Nanobody variants against the S4 RNA-binding domain of ribosomal protein uS4

The target is the S4 RNA-binding domain of small ribosomal subunit protein uS4 from Campylobacter jejuni subsp. doylei.

Target sequence: QRLDNVVYRMGFATTRRFARQLVTHGHVLVNGKRVDIPSFRVEAGAKIEIIEKSKNNPQITRAIEL

Starting nanobody (numbered sequentially, not by an antibody scheme): QVQLVESGGGVVQPGRSLRLSCAASGFTFIDSYMGWYRQAPGKQRELVASILSREDLTYYADSVKGRFTISRDNSKNTMYLQMNSLKPEDTAVYYCAKSVRGGGYREPDVWGQGTQVTVSS

The two are predicted to dock like this:
């Protein structure tokens, strides 16, 4: 599965376009390593993270409304 | 048709472990986004950990990294949350949820009823 789609589905970005930008700008970690290729095929069992600086962006995460 | 049922909650002392289970029926885990969420009294429900697609790609909230492990067993149609080194701050009702087919965090579909976890001396 493409890394940019994974970033969107994990909820780090509100749109798929923004998810791609997060990847190309180096904000995404795959198993602790930065990967900036949107088409990167993510290996099985990978842990997906966002770098600390990106966590303050209001578009990256939100609480699920009850 | 689709149901999620949580189990494994309880009352434990700080530093101990619990394993939560989420038994699913009415769908398969292939290409699904599923997650564990928790809601403490007076707080909003928050994502704790998620697992995505047959590749079992994972995400963890910062507050649980290194302590909690999400996994699933497709043959039993069950998702798990192993919670180690529990802290009083982990006290909450824990829910499992799945998103719509092909969707993710922002497209929730089905929620379980919740299981209480209480960590106190």
């Amino acid at each position: 599965q493409r890394l940019d789609n994974v970033v969107y589905r994990m909820g780090f970005a509100t749109t798929r376009r923004f998810a791609r930008q997060l990847v190309t700008h180096g904000h995404v970690l795959v198993n602790g390593k930065r990967v900036d290729i949107p088409s990167f095929r993510v290996e099985a069992g990978a842990k997906i993270e966002i770098i600390e600086k990106s966590k303050n962006n209001p578009q990256i995460t939100r609480a699920i409304e009850l | 048709q689709v149901q999620l049922v949580e189990s494994g909650g309880g009352v434990v002392q700080p530093g101990r472990s619990l394993r939560l289970s989420c038994a699913a029926s009415g769908f398969t885990f292939i290409d699904s986004y599923m997650g564990w969420y928790r809601q403490a009294p007076g707080k909003q429900r928050e994502l704790v950990a998620s697992i995505l697609s047959r590749e079992d790609l994972t995400y963890y909230a910062d507050s649980v990294k290194g302590r909690f492990t999400i996994s699933r067993d497709n043959s039993k149609n069950t998702m798990y949350l192993q919670m180690n080194s529990l802290k009083p701050e982990d006290t909450a009702v824990y829910y499992c949820a799945k998103s719509v087919r092909g969707g993710g965090y922002r497209e929730p579909d089905v929620w379980g009823q919740g299981t209480q976890v209480t960590v106190s001396s």

All structures and binding effects described here are computed predictions, and none comes from a bench measurement.

1. D31S changes a residue in the binder's CDR1, where Asp31 makes a backbone hydrogen bond to target Arg9. Swapping in serine is predicted to leave the nanobody a weaker binder. The variant has no reliable pose, so the cause is unclear, though losing a negative charge near an arginine may contribute. The starting sequence remains the working design.

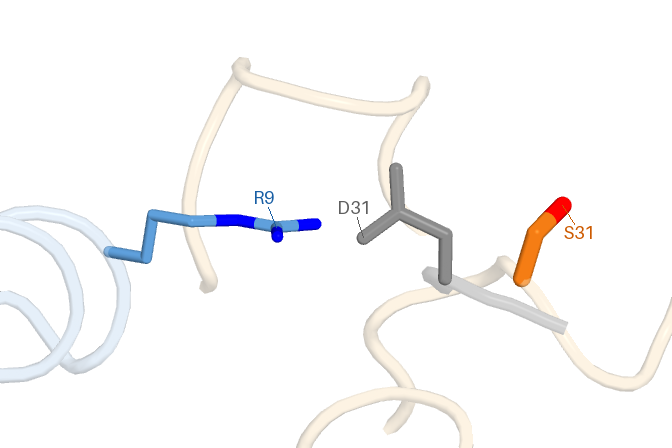
D31S beside target Arg9, overlaid on the earlier pose, with the old side chain gray, the new one orange and target residues blue. These views use one predicted model apiece and draw its polar contacts as dashes; only those that persist from model to model count as bonds in the text.

2. D56S/L57I/T58L/E107R alters three CDR2 positions and one in CDR3. Binder Asp56 grazes target Gly45 and Ala46, Leu57 rests on target Val6, Val42 and Ala46, Thr58 pairs its backbone with target Ala46 and Ile48, and Glu107 hydrogen-bonds to target Tyr8. When these mutations are introduced, the modelled complex is much tighter, and this variant becomes the working design. Ile57 now reaches target Met10 and Ile48 as well as both valines. Leu58 keeps the backbone pairing and adds packing against target Lys47, while Arg107 finds no steady partner. Better hydrophobic packing around the paired strand is a plausible reason, but no single mutation can take the credit.

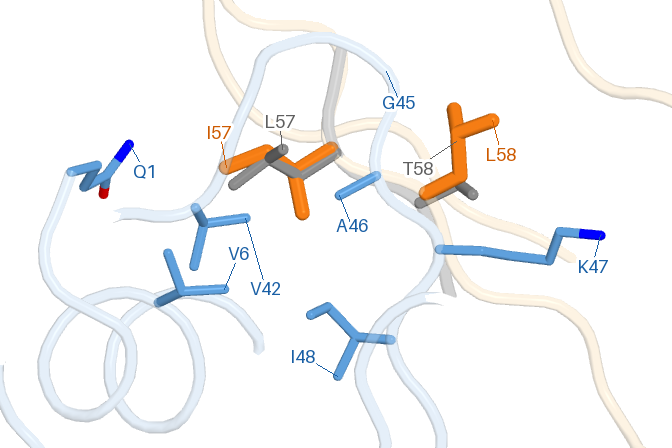
L57I/T58L among target Gln1, Val6, Val42 and Gly45 through Ile48.

3. S50T/G102L/G104S/R106K falls mostly in CDR3. Binder Ser50 and Gly102 only brush the target, and Gly104 shares a backbone hydrogen bond with target Arg9. Arg106 bonds to the backbone of target Gly11 and Ala63, and its packing partners include target Thr14, Ile64 and Leu66. With these mutations in place, the binder is predicted to underperform the working design badly. No dependable pose emerges. The loop may need its glycines, or lysine may be unable to reproduce arginine's spread of hydrogen bonds.

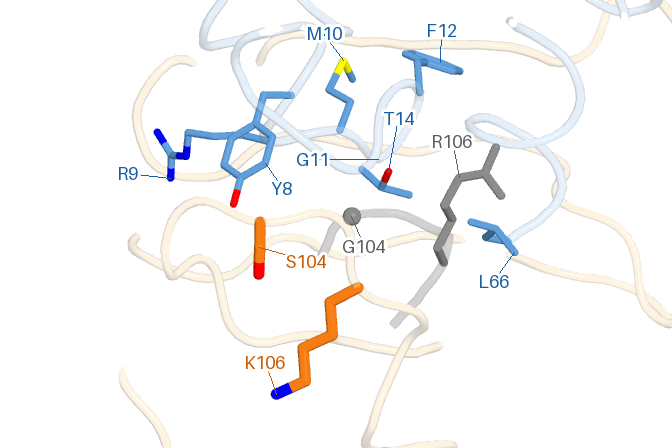
R106K/G104S overlaid on the earlier pose, near target Tyr8 through Phe12, Thr14 and Leu66.

4. In E55V/S56L/L58Y/G102F, binder Glu55 starts out against target Ala44, with a backbone bond to target Gly45. Leu58 pairs with the target strand and leans on its Lys47, while Ser56 and Gly102 make glancing contacts. The computed result is a large loss in affinity. The variant cannot be placed with confidence, so crowding by three larger side chains is only a guess.

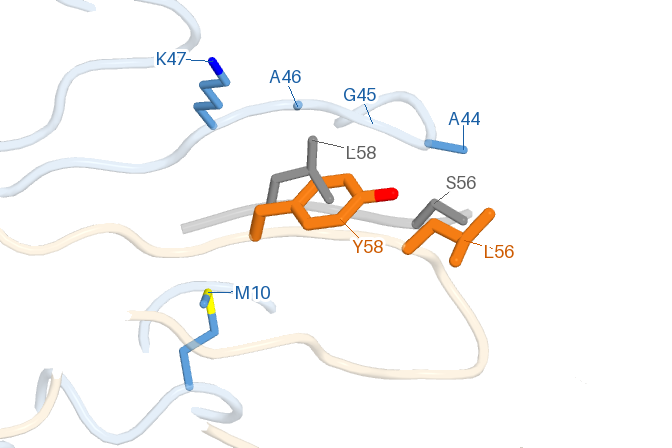
L58Y/S56L with target Met10 and Ala44 through Lys47.

5. S56T adds a methyl group to binder Ser56, which lightly touches target Gly45 and Ala46. Predicted binding after this mutation is much weaker. Thr56 gains a backbone bond to target Gly45, but binder Glu55 leaves target Ala44, and Gly104 and Tyr105 lose their backbone bonds to target Arg9 and Met10. A beta-branched residue may bend this turn enough to disturb how both loops sit.

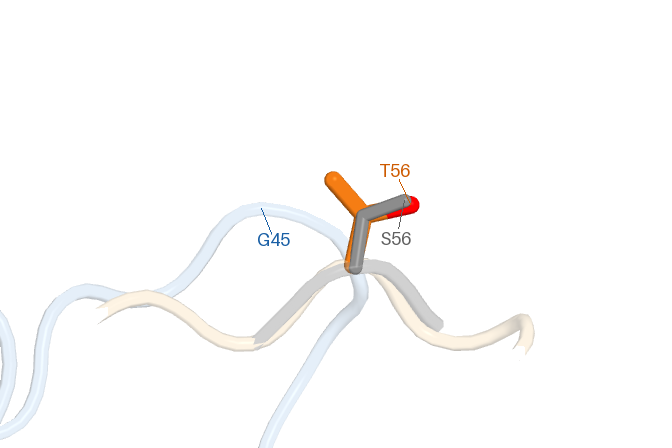
S56T next to target Gly45.

6. R106H replaces the CDR3 arginine that bridges target Gly11 and Thr14 on one side and target Ala63, Ile64 and Leu66 on the other. Should it be made, recognition of the target is expected to deteriorate. His106 lies against target Arg9 alone, and the backbone bonds from binder Gly104 and Tyr105 disappear. Binder Leu47 and Pro108 pick up target Ile64 and Leu66, apparently without making up the difference. Histidine is probably too short to span both segments.

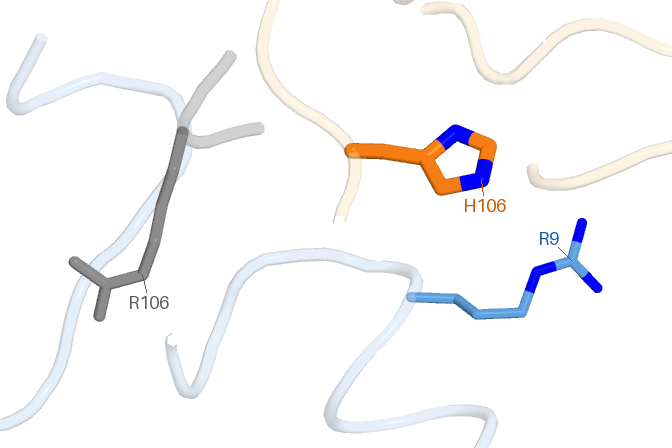
R106H beside target Arg9, with the old binder overlaid on the new pose.

7. S50G/I57L/Y59W/G104N involves two of the binder's packing residues: Ile57, in the hydrophobic patch around target Val6, and Tyr59, on target Phe12. Binder Ser50 skims target Met10, and Gly104 bonds to target Arg9. This set is predicted to leave a far weaker binder, with no trustworthy pose to inspect. Leucine and tryptophan might fit the patch less well, but their effects cannot be separated from the other two mutations.

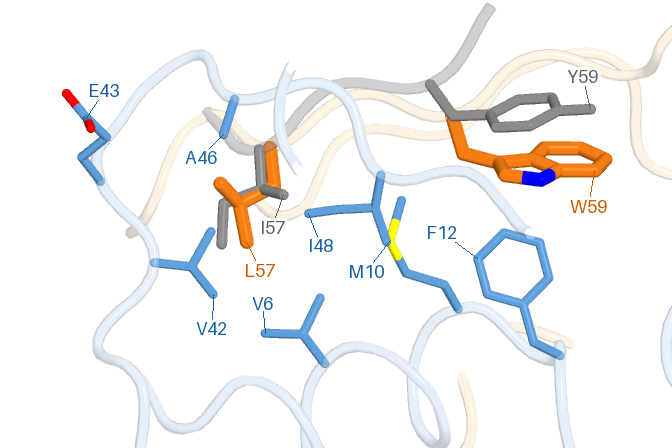
I57L/Y59W among target Val6, Met10, Phe12, Val42 and Ile48.

8. L52W/G102V/G103L/R106M enlarges binder Leu52, which sits on target Arg9 and Met10, along with two glycines that skirt the same stretch. It also replaces the bridging Arg106. With these introduced, the modelled complex is much weaker, and its geometry is unresolved. Methionine has much of arginine's length but no side-chain hydrogen-bond donors, which could matter, as could the extra bulk near target Arg9.

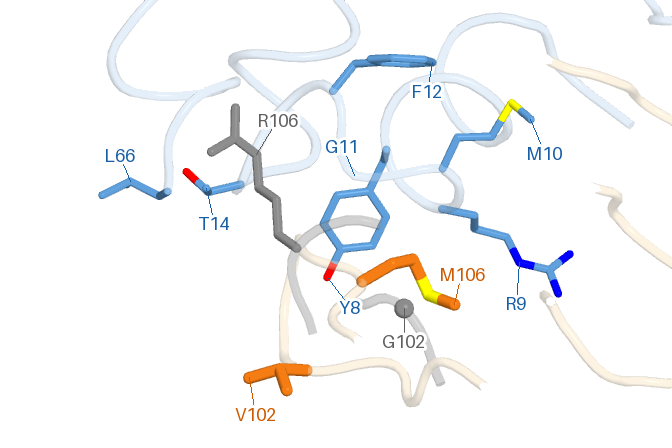
R106M/G102V overlaid on the earlier pose, near target Tyr8 through Phe12, Thr14 and Leu66.

9. R106F puts an aromatic ring where the binder's arginine bonds to the backbone of target Gly11 and Ala63. With it in place, the binder is computed to fall far short of the working design. The pose shifts, leaving Phe106 against target Met10 with a backbone bond to target Arg9, while Gly104 loses its own bond there. Taken with the histidine result, this suggests that a ring cannot supply arginine's reach and hydrogen bonding.

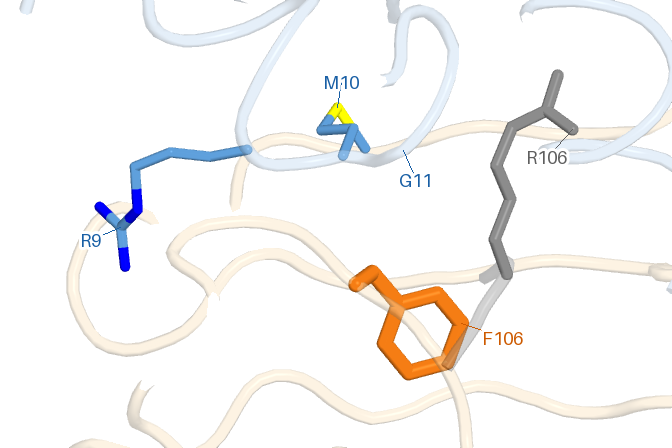
R106F by target Arg9, Met10 and Gly11, with the old binder overlaid on the new pose.

10. L58G removes the binder side chain that lies along target Lys47, at a position whose backbone pairs with target Ala46 and Ile48. The prediction is a large loss in affinity, and no convincing pose is found. Glycine can make the same backbone bonds in principle, so the likely costs are the missing packing and a floppier strand.

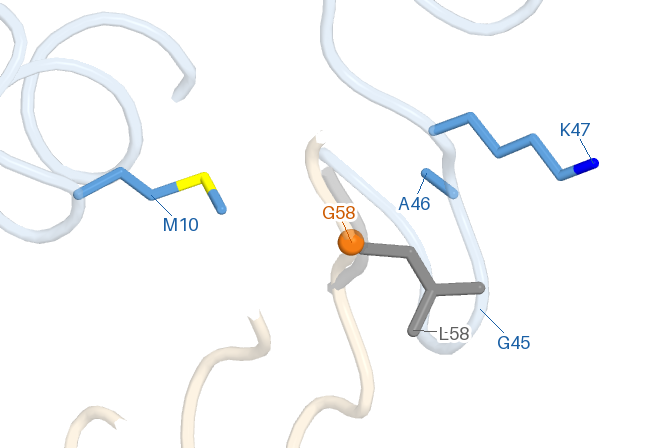
L58G with target Met10, Gly45, Ala46 and Lys47.

11. S53I changes a CDR2 serine in marginal contact with target Gln1 and Arg9. Predicted binding after this mutation is stronger, and it is carried into the working design. Ile53 itself holds no steady contact. Elsewhere, binder Tyr33 bonds to the backbone of target Met10, and framework Tyr37 meets target Ile64. Binder Glu55 trades target Ala44 and Gly45 for a hydrogen bond to target Gln1, and binder Ile57 leaves target Met10. The benefit seems indirect, perhaps through the shape of CDR2, and the contacts do not fully explain it.

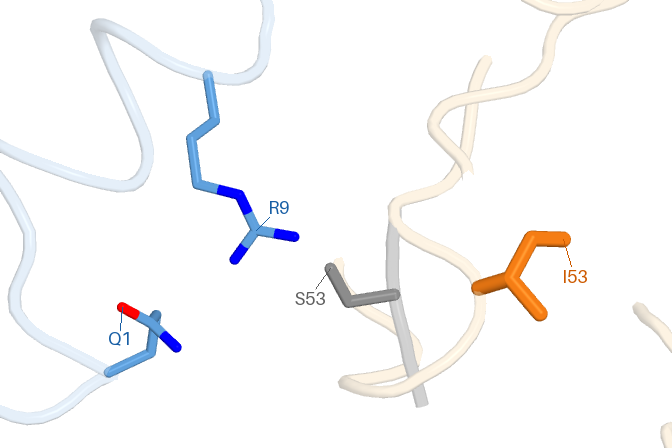
S53I near target Gln1 and Arg9.

12. E55T/S56D/G103A/R106G spans CDR2 and CDR3. In the updated working design, binder Glu55 bonds to target Gln1 and forms a salt bridge with target Arg9, binder Ser56 pairs with target Gly45, and Gly103 grazes target Gly11. Arg106 rests on target Thr14 and bonds to the backbone of target Gly11, Gln59, Ile60 and Glu65. Should these mutations be made, recognition is expected to deteriorate sharply. The binder shifts, its Thr55 makes only a backbone bond to target Gly45, and Gly106 hardly reaches the target. Losing both the salt bridge and the arginine's network is a likely explanation.

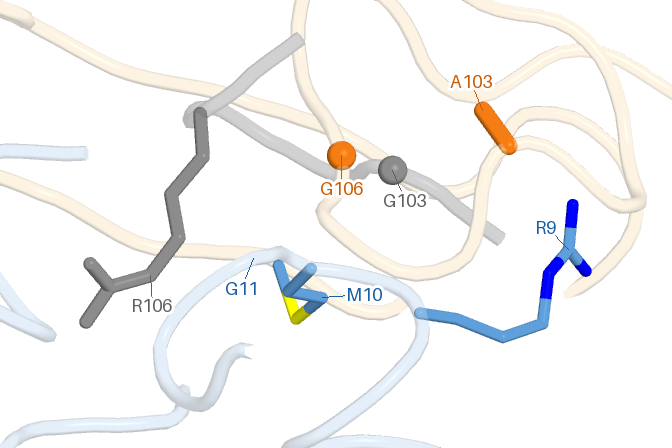
R106G/G103A by target Arg9, Met10 and Gly11, with the old binder overlaid on the new pose.

13. L52F/Y59H/R106V/R107N replaces four binder residues in contact: Leu52 on target Arg9 and Met10, Tyr59 on target Phe12, the bridging Arg106, and Arg107, now salt-bridged to target Glu65. Swapping these in is predicted to give a much weaker binder. In the altered pose, His59 contacts target Met10, Phe12 and Ile48 and Val106 touches target Met10, but Phe52 and Asn107 scarcely engage. The salt bridges to target Arg9 and Glu65 are both gone, which probably outweighs the new contacts.

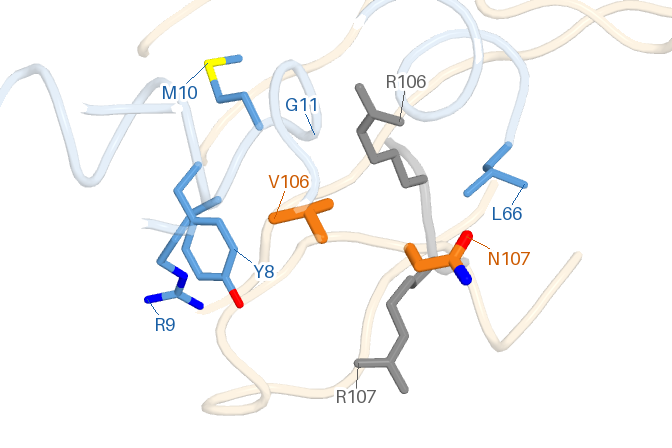
R106V/R107N by target Tyr8 through Gly11 and Leu66, with the old binder overlaid on the new pose.

14. S50D/L52D/L58F/R107Q puts two acids where binder Ser50 brushes target Met10 and binder Leu52 covers target Arg9 and Met10. It also changes the leucine on target Lys47 and the arginine paired with target Glu65. When these are introduced, the computed complex is far weaker and has no well-defined pose. Burying carboxylates against methionine would be costly, although this variant does not isolate that effect.

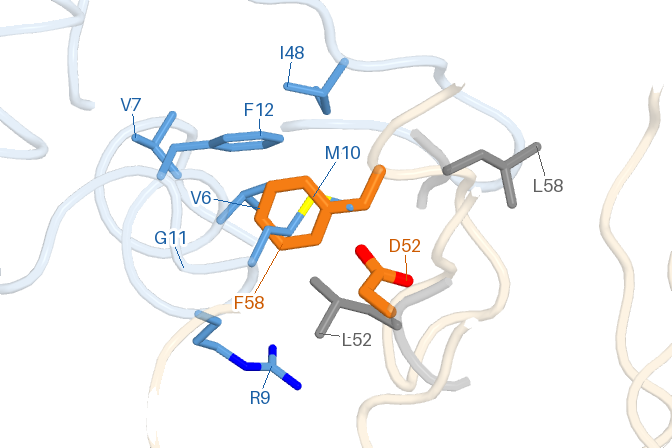
L58F/L52D overlaid on the earlier pose, near target Val6, Val7, Arg9 through Phe12 and Ile48.

15. I57L/L58T/G102Y/R106G restores the starting residues at binder Ile57, which contacts target Val6, Val42 and Ile48, and binder Leu58, which lies on target Lys47. It also enlarges Gly102, near target Tyr8, and strips the bridging side chain from Arg106. This binder is predicted to underperform the working design by a wide margin. Its Leu57 still reaches both valines and its Thr58 keeps the strand pairing, but the pose moves, Tyr102 has no steady partner and Gly106 merely skims target Gly11. A loosened CDR3 may be compounding poorer CDR2 packing.

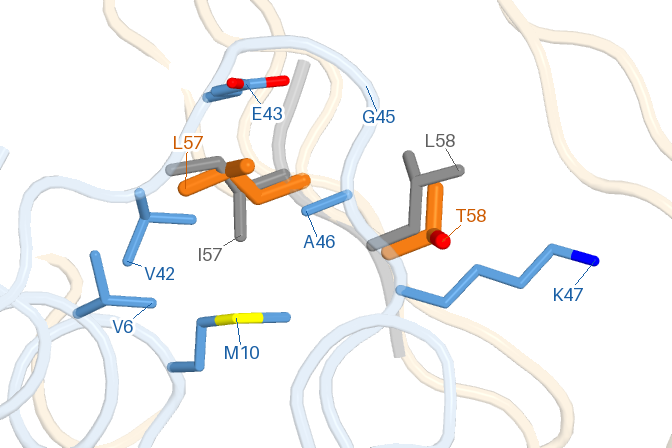
I57L/L58T among target Val6, Met10, Val42, Ala46 and Lys47.

16. G103A adds a methyl group to a CDR3 glycine that just touches target Gly11. Modelled binding after this mutation is weaker. Ala103 makes no lasting contact, Tyr105 loses its bond to the backbone of target Ile60, and Arg106 loses those to target Gln59 and Ile60. Glycine probably allows a loop shape that positions these nearby residues.

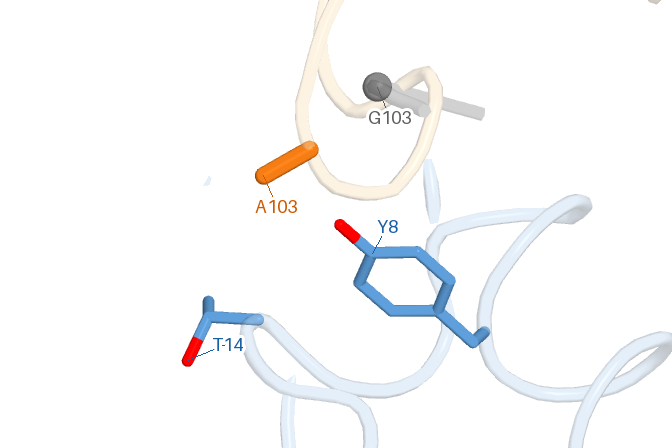
G103A by target Tyr8 and Thr14, with the old binder overlaid on the new pose.

The best design overall is variant 11, which carries S53I/D56S/L57I/T58L/E107R. It is predicted to bind far better than the start, with a confidently modelled interface.

Final sequence: QVQLVESGGGVVQPGRSLRLSCAASGFTFIDSYMGWYRQAPGKQRELVASILIRESILYYADSVKGRFTISRDNSKNTMYLQMNSLKPEDTAVYYCAKSVRGGGYRRPDVWGQGTQVTVSS

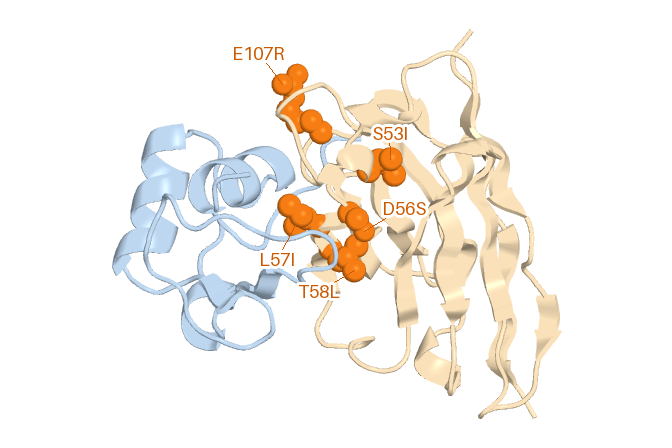
The whole final complex, with the target pale blue, the binder pale orange and side chains that differ from the start as orange spheres.

The predictions favor a CDR2 that pairs its backbone with target Gly45, Ala46 and Ile48 and surrounds that pairing with hydrophobic side chains. On the binder, that means isoleucine at 57 for target Val6, Val42 and Ile48, leucine at 58 for target Lys47, leucine at 52 for target Arg9 and Met10, and tyrosine at 59 for target Phe12. Single mutations support Ile53 over serine, Ser56 over threonine and Leu58 over glycine, while the other CDR2 preferences rest on combined changes.

In CDR3, they favor glycine at 103 and arginine at 106, where a long hydrogen-bond donor works alongside Tyr105 to link the target segments around Gly11 and Ile60. Complementary charges complete the modelled interface, with binder Glu55, Asp62, Lys65 and Arg107 meeting target Arg9, Lys55, Glu49 and Glu65, respectively.

The clearest things to avoid in the binder, by these predictions, are rings at 106, threonine at 56 and glycine at 58, with serine at 31 and alanine at 103 also unfavorable. Bulky residues at 102 and acids facing target Met10 look risky too, although they appear only alongside other mutations.